# Designing an antibody against a glyoxalase-like domain-containing protein

Target: MGASGWHYYVAYQPDLQAALDGLRRQVFEAGDYWWAVPYEYGKSAADFPNRPRTEAELWADESVQESGTHSILDMSRVLADGEEPDYGTVQPVVEAEALEHLGVTKLTRSHVEALKPLASRSWFGRCAVLHDPEGNPSEIYFWGFSGD

Starting antibody Fv, numbered sequentially along each chain: VH: QVQLTESGPGLVAPSQSLSITCTVSGFPSKKYVDHWVRQPPGKGLEWLVVIYRRGYISYNSALKSRLSISKDNSKSQVFLKMNSLQTDDTAMYYCARGRLFHYWGQGTTLTVSS VL: DIELTQSPATLSVTPGDSVSLSCRASQSVSSRLHWYQQKSHESPRLLIKYAEFLRSGIPSRFSGSGSGTDFTLSINSVETEDFGMYFCQQNYRFAGTFGGGTKLEIK

Folding the sequences together gives this model.
Amino acid sequence: MGASGWHYYVAYQPDLQAALDGLRRQVFEAGDYWWAVPYEYGKSAADFPNRPRTEAELWADESVQESGTHSILDMSRVLADGEEPDYGTVQPVVEAEALEHLGVTKLTRSHVEALKPLASRSWFGRCAVLHDPEGNPSEIYFWGFSGD
Amino acid sequence: QVQLTESGPGLVAPSQSLSITCTVSGFPSKKYVDHWVRQPPGKGLEWLVVIYRRGYISYNSALKSRLSISKDNSKSQVFLKMNSLQTDDTAMYYCARGRLFHYWGQGTTLTVSS
Amino acid sequence: DIELTQSPATLSVTPGDSVSLSCRASQSVSSRLHWYQQKSHESPRLLIKYAEFLRSGIPSRFSGSGSGTDFTLSINSVETEDFGMYFCQQNYRFAGTFGGGTKLEIK
């Protein structure tokens, strides 16, 4: 199985790392990820009642470590401003980047398709704060691709 | 039986460069993460560099300017190069495979001395 | 950079004693903390994954616990073959850093 794309929307909060942690928890609890142990294409961990009870148990398996989960679970950390990207990190779209690439300072859902190419390497994710029509932060968009 | 075997020069003068080869055998896949780690005599372990399956490289920040890593998947070899050697680079050098350093070579000693 | 501080530096025990080794991280590493054993004149070997999961083939007298910044490796009833160095390692940031180690030695 090659690398696969993923994307998610979560309610806005100012702590992006907490938003990532909450999203990871939701995805893990729902089983909304590929589980390498059963090795069944087209199925998610939700299809297997015996799936891991904790993320640590999931990641302790060598096959999972090497193949990933094709989901946000492959991302562990949101980068601080100016921090270098690393394997399994999420780089926020900062205002200057949004202005340079999309010509706006406040991203909305209408910009999502234009944002997708900014995630260009497997195992390196992105996130962006999206705004409502009144210009207030409303959601965080997480996207990328990973696996294999 | 899986094996990792390091080979290097043993003794090198200060200011010269180190080149070490890790030769890997017995693994069913060529898609592993590979590391270099060193251990000065009587001291702890220091991670140096990793090369991931898709070629992304991450370095120990204190040593980044002096290190490079590459690999040749057709020969199952991983290469470490370190420039501008000093006497405190004297150590055992290990290659290791897997994200959690699942497999280790037996190491090769480097002594940096005039 | 995340620093891992292991304590004590040296632990002297008699075979049959039970012991605990500490690893403290300068910032949270979640559960991405792993333990390695290195006997004299040997390469390190992985013992415990993700704080608490024993690698296949490791005796059940070894156990691990902790999350965030504080982690413990426990050995229930130390055997003579257990003497050596123990290192913790995190891979939350970068491929990882190792702690300074704890030497487990015979009293």

All structures and binding effects described here are computed, not measured.

## The target's helices and neighbouring loops

Step 1. Heavy-chain Tyr32 grazes target Glu62 and Glu66, while light-chain Phe53 rests on target Ala56, Glu57 and Ala60. What happens with tryptophan in place of Tyr32 and isoleucine in place of Phe53?

Prediction: A large loss, leaving the starting design as the incumbent. No reliable binding pose emerges, so contacts cannot explain the result.

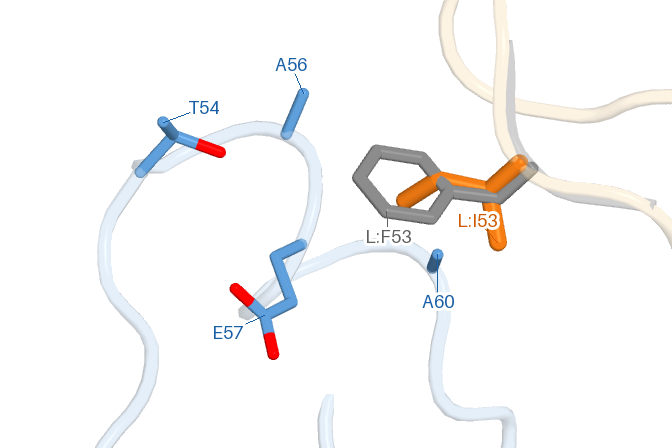
Isoleucine in place of light-chain Phe53, overlaid on the earlier pose near target Ala56, Glu57 and Ala60 (old side chain gray, new orange, target blue). Throughout, dashed lines are the polar contacts of just the one model drawn; the text counts only contacts that most of the models share.

Step 2. Heavy-chain Arg99 touches target Tyr87 and Trp123, and its backbone hydrogen-bonds to target Glu66. Light-chain Tyr50 covers target Ala56, Trp59 and Ala60. How do histidine in place of Arg99 and phenylalanine in place of Tyr50 fare?

Prediction: Far inferior by the score. His99 bonds to the target's Gln65 backbone and touches Glu66 and Tyr87, but not Trp123. Phe50 keeps its contacts and adds target Gln65. The missing charge or hydroxyl may be responsible.

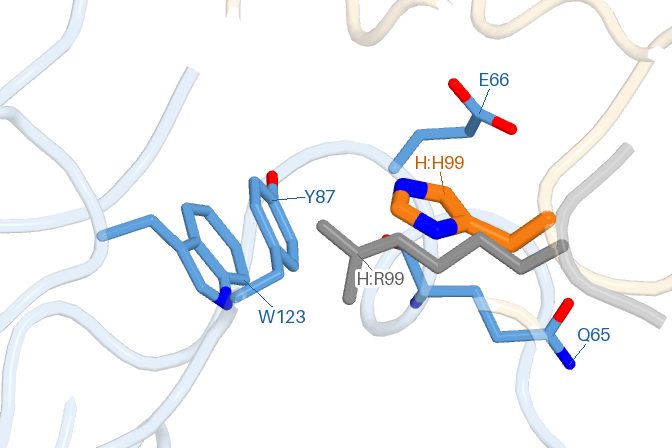
Histidine in place of heavy-chain Arg99, with target Gln65, Glu66, Tyr87 and Trp123.

Step 3. Heavy-chain Tyr56 bonds to the target's Pro85 backbone and lies against Tyr87, Arg121 and Phe124. What follows from proline in place of Tyr56, with tryptophan in place of light-chain Tyr50 on the Trp59 helix?

Prediction: Predicted affinity falls steeply, and the pose is uncertain. Proline lacks an aromatic ring and constrains the backbone, so it may disrupt CDR-H2, though tryptophan could also contribute.

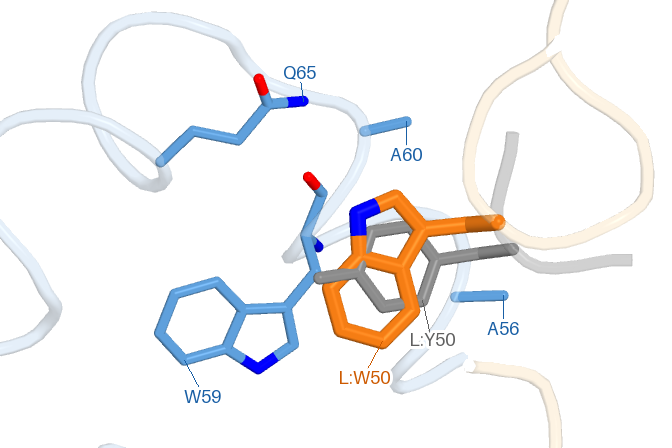
Tryptophan in place of light-chain Tyr50, with target Ala56, Trp59, Ala60 and Gln65.

Step 4. Heavy-chain Tyr52 contacts target Tyr87, and heavy-chain Leu100 contacts target Gln65. What about leucine in place of Tyr52 and phenylalanine in place of Leu100?

Prediction: The pair badly underperforms in silico, with no dependable pose. Losing ring-to-ring packing or crowding target Gln65 are possible causes.

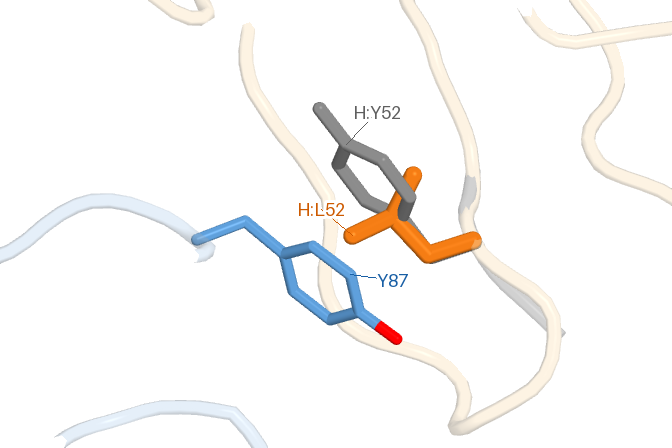
Leucine in place of heavy-chain Tyr52, overlaid on the earlier pose beside target Tyr87.

Step 5. Heavy-chain Arg53 bonds to the backbones of target Glu66 and Asp148, while light-chain Tyr92 leans on target Arg77. What do serine in place of Arg53 and methionine in place of Tyr92 do?

Prediction: They are expected to hurt greatly. Ser53 only brushes target Asp148, and Met92 scarcely meets Arg77. Serine is probably too short, and methionine lacks tyrosine's flat packing surface.

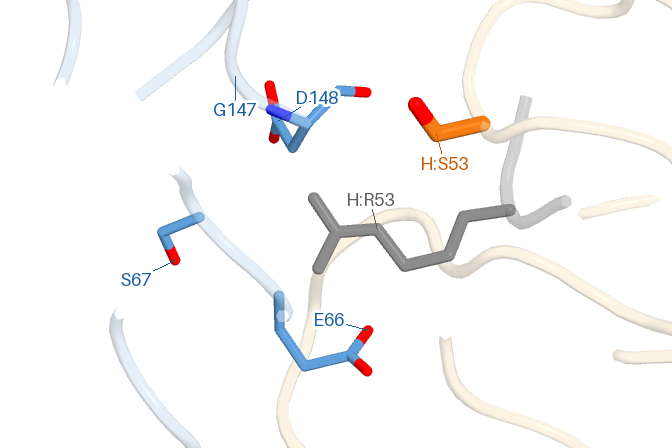
Serine in place of heavy-chain Arg53, with target Glu66 and Asp148.

Step 6. Heavy-chain His102 touches target Glu62 and bonds to Gln65. What results from arginine in place of both His102 and light-chain Tyr92, the neighbour of target Arg77?

Prediction: Another large loss, without a trustworthy pose. Repulsion between Arg92 and target Arg77 is plausible, but neither swap is tested alone.

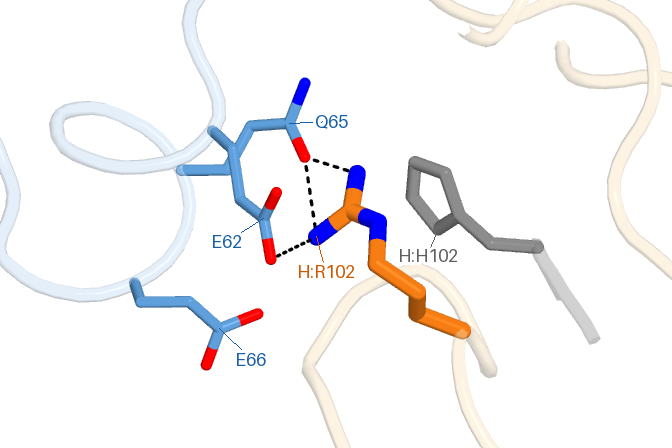
Arginine in place of heavy-chain His102, with target Glu62, Gln65 and Glu66.

## Around target Ser122, Arg77 and Trp59

Step 7. Heavy-chain Arg54 touches target Ser122. Light-chain Arg93 forms a salt bridge with target Glu83 but also presses against positively charged Arg77. How do asparagine in place of Arg54 and lysine in place of Arg93 compare?

Prediction: A gain, and both swaps enter the incumbent. Asn54 bonds to the target's Ser122 backbone, while Lys93 loses the bridge and stays beside Arg77. The compact amide may suit this loop, though the credit cannot be divided.

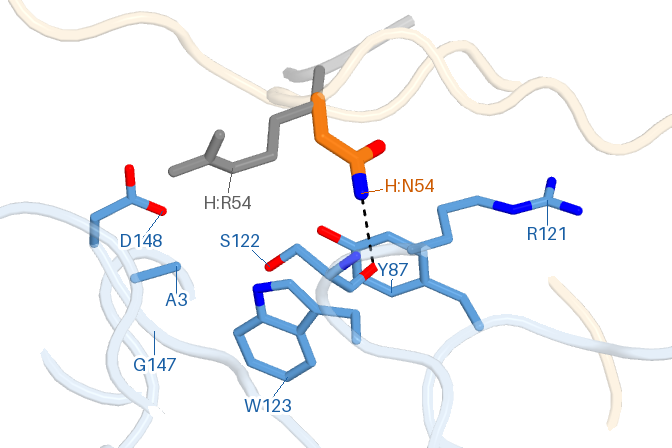
Asparagine in place of heavy-chain Arg54, with target Arg121, Ser122 and Trp123.

Step 8. Light-chain Ser31 barely reaches target Ala56. Light-chain Phe94 touches target Asp86 and bonds to it through its own backbone. What comes of phenylalanine in place of Ser31 and threonine in place of Phe94?

Prediction: Predicted affinity rises, and both swaps carry forward. Phe31 spreads over target Glu55, Ala56 and Trp59, and light-chain Tyr50 gains target Gln65. This packing probably outweighs the losses: Thr94 hardly touches target Asp86, heavy-chain Lys64 loses a salt bridge to target Glu84, and heavy-chain Arg99 loses its bond to target Glu66.

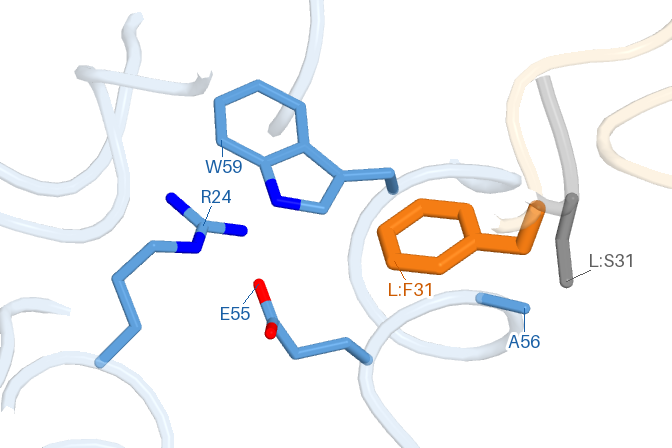
Phenylalanine in place of light-chain Ser31, with target Glu55, Ala56 and Trp59.

## Around target Tyr87 and Arg24

Step 9. Light-chain Arg32 now sits near the like charge of target Arg24, and heavy-chain Tyr56 still bonds to the target's Pro85 backbone. What is the effect of tyrosine in place of Arg32 and histidine in place of Tyr56?

Prediction: About level by the score, so the incumbent stays. Tyr32 bonds to target Arg24 and touches Ser76. His56 keeps target Tyr87 and Phe124, trading the Pro85 bond for one to Arg121. A smaller ring seems adequate, unless the swaps offset each other.

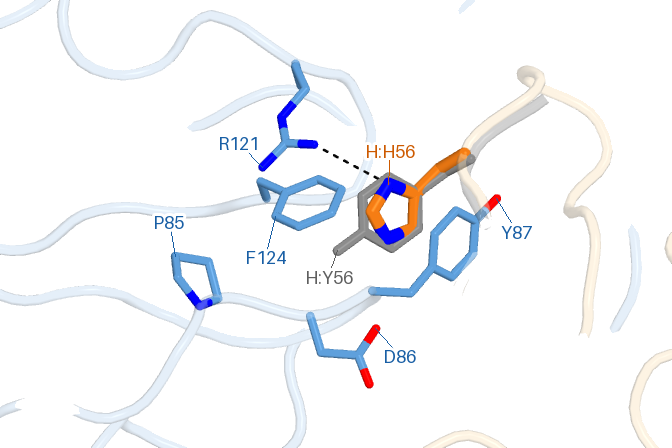
Histidine in place of heavy-chain Tyr56, with target Pro85, Tyr87, Arg121 and Phe124.

Step 10. Heavy-chain Tyr52 meets target Tyr87, and heavy-chain Arg53 bonds to the target's Glu66 backbone. What about tryptophan in place of Tyr52 and lysine in place of Arg53?

Prediction: Essentially no change, and neither is kept. Both interactions survive, probably because the ring and the long positive side chain are conserved. Heavy-chain Arg99 and His102 lose contact with target Tyr87 and Glu62, respectively.

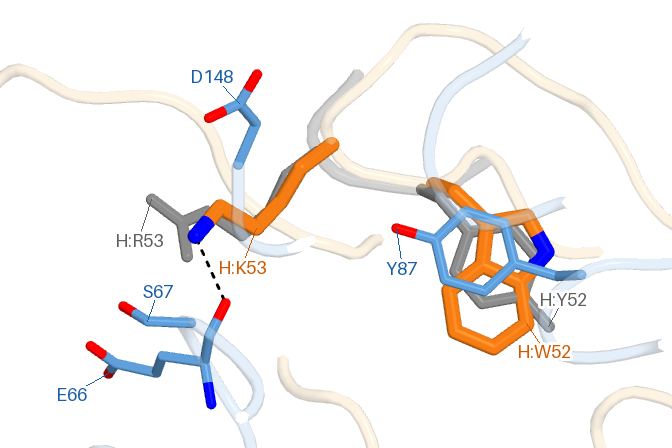
Tryptophan in place of heavy-chain Tyr52 and lysine in place of heavy-chain Arg53, with target Glu66 and Tyr87.

Step 11. Heavy-chain Arg99 now bonds to the target's Gln65 backbone and touches Tyr87, while light-chain Arg32 faces target Arg24. How does lysine in place of each fare?

Prediction: It ties in silico, and the incumbent remains. Lys99 simply rests on target Gln65, and Lys32 grazes target Ser76. Arg99's particular contacts appear dispensable here, perhaps because its charge is retained.

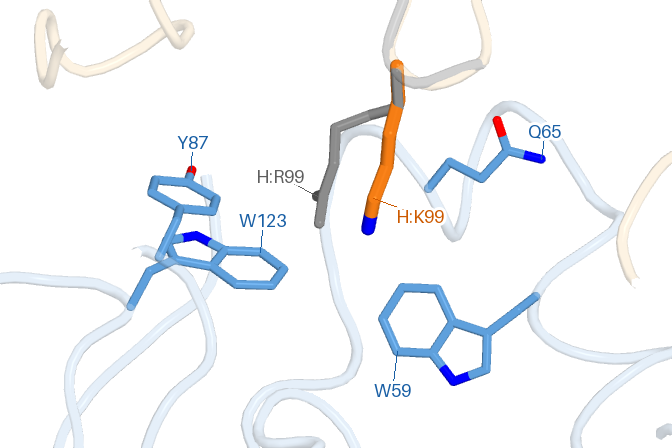
Lysine in place of heavy-chain Arg99, with target Gln65 and Tyr87.

Step 12. What happens with histidine in place of heavy-chain Tyr52, against target Tyr87, and tyrosine in place of light-chain Arg32, near target Arg24?

Prediction: Predicted affinity holds steady, and neither is adopted. His52 keeps target Tyr87, though heavy-chain Arg99 loses it, again suggesting that various rings serve at 52. Tyr32 meets target Arg24 and Ser76 as before.

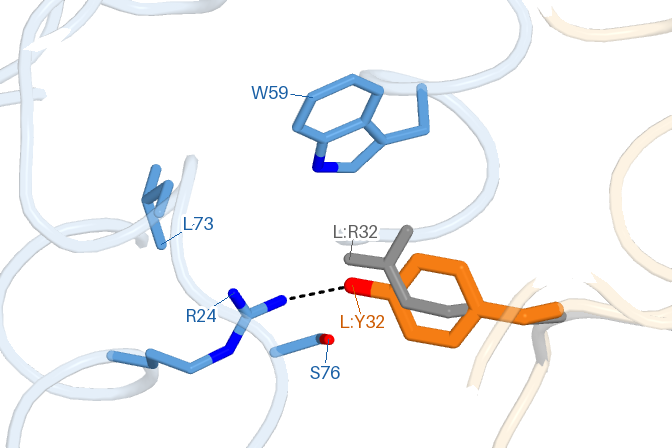
Tyrosine in place of light-chain Arg32, with target Arg24 and Ser76.

## The light chain along target Ala56 and Trp59

Step 13. Light-chain Phe53 covers target Ala56, Glu57 and Ala60. What does valine in place of Phe53 do, alongside tyrosine in place of light-chain Arg32 near target Arg24?

Prediction: No real difference, so the incumbent stands. Val53 keeps all those contacts, light-chain Glu52 gains target Ala56, and Tyr32 repeats its interactions. A ring seems unnecessary at 53, which casts suspicion on heavy-chain Trp32 in step 1.

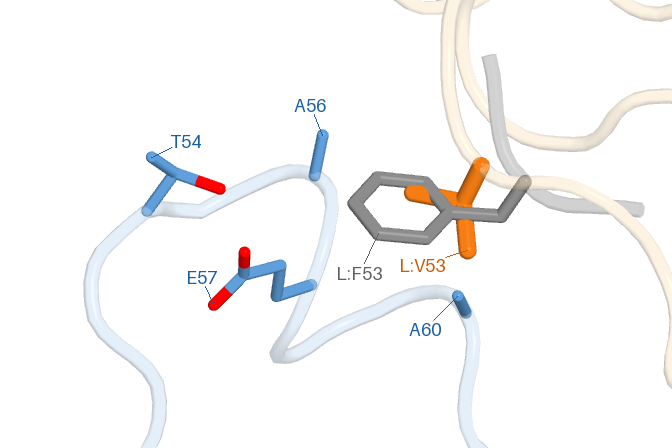
Valine in place of light-chain Phe53, with target Ala56, Glu57 and Ala60.

Step 14. Light-chain Phe31 covers target Glu55, Ala56 and Trp59. Light-chain Tyr92 touches target Ser76 and Arg77, its backbone bonding to the latter. How do isoleucine in place of Phe31 and phenylalanine in place of Tyr92 perform?

Prediction: They are expected to hurt, and are dropped. Ile31 reaches only target Ala56, and Phe92 keeps its packing without the bond. Heavy-chain Arg99 regains its bond to target Glu66. Reduced coverage of the helix plausibly contributes to the loss.

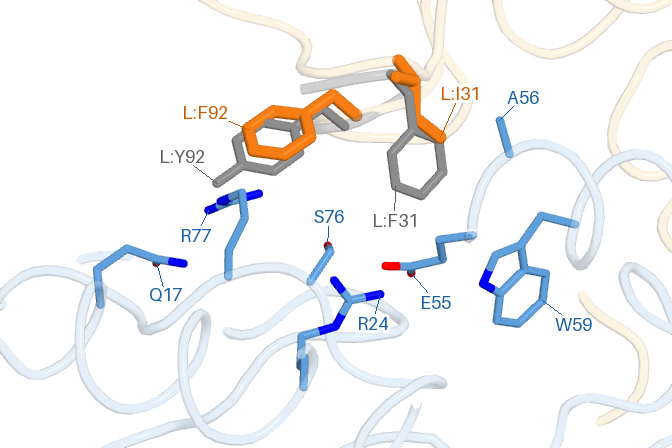
Isoleucine in place of light-chain Phe31 and phenylalanine in place of light-chain Tyr92, with target Ala56, Trp59, Ser76 and Arg77.

Step 15. Light-chain Phe31 and Tyr50 both lie on target Ala56 and Trp59. What follows from glutamine in place of Phe31 and tryptophan in place of Tyr50?

Prediction: The variant is inferior by the score. Gln31 barely meets target Ala56, and Trp50 loses target Ala60. Light-chain Arg32 leaves target Arg24 and bonds to Ser76, which apparently cannot offset the thinner packing.

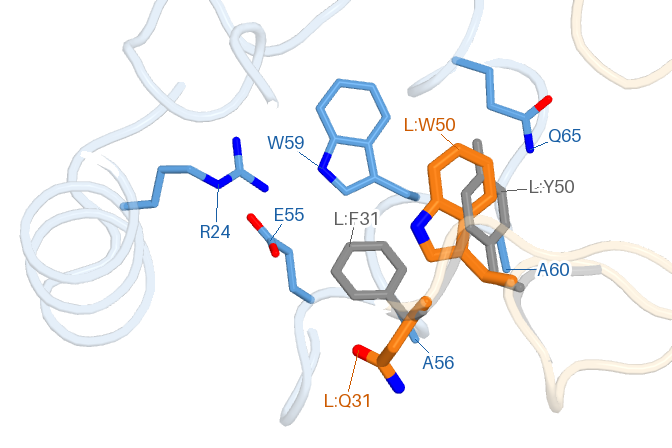
Glutamine in place of light-chain Phe31 and tryptophan in place of light-chain Tyr50, with target Ala56, Trp59 and Ala60.

## What this target wants

The best design comes from step 8 and carries heavy-chain Asn54 with light-chain Phe31, Lys93 and Thr94. It far outperforms the start in silico, with a confidently modelled interface.

Final sequence: VH: QVQLTESGPGLVAPSQSLSITCTVSGFPSKKYVDHWVRQPPGKGLEWLVVIYRNGYISYNSALKSRLSISKDNSKSQVFLKMNSLQTDDTAMYYCARGRLFHYWGQGTTLTVSS VL: DIELTQSPATLSVTPGDSVSLSCRASQSVSFRLHWYQQKSHESPRLLIKYAEFLRSGIPSRFSGSGSGTDFTLSINSVETEDFGMYFCQQNYKTAGTFGGGTKLEIK

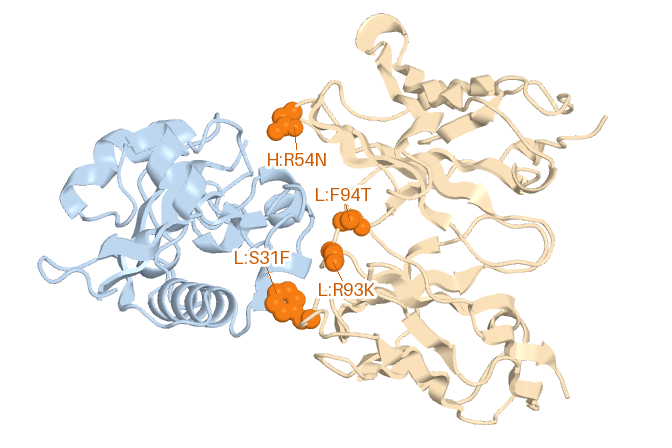
The final complex, with the target pale blue, the binder pale orange and the changed side chains as orange spheres.

Because every step pairs two swaps, preferences at single positions are inferences. On the target's Glu55–Ala60 helix, the predictions favor phenylalanine at light-chain 31 and tyrosine at light-chain 50, while light-chain 53 accepts a smaller hydrophobic residue. Target Tyr87 suits rings at heavy-chain 52 and 56, and target Arg77 suits tyrosine at light-chain 92. Around target Gln65 and Glu66, long positive side chains are favored at heavy-chain 53 and 99, alongside the original Leu100 and His102.

The predictions argue against removing those rings, shortening heavy-chain 53 or enlarging light-chain 50. Relieving the like-charge pairing between light-chain Arg32 and target Arg24 brings no net predicted gain in any combination tried.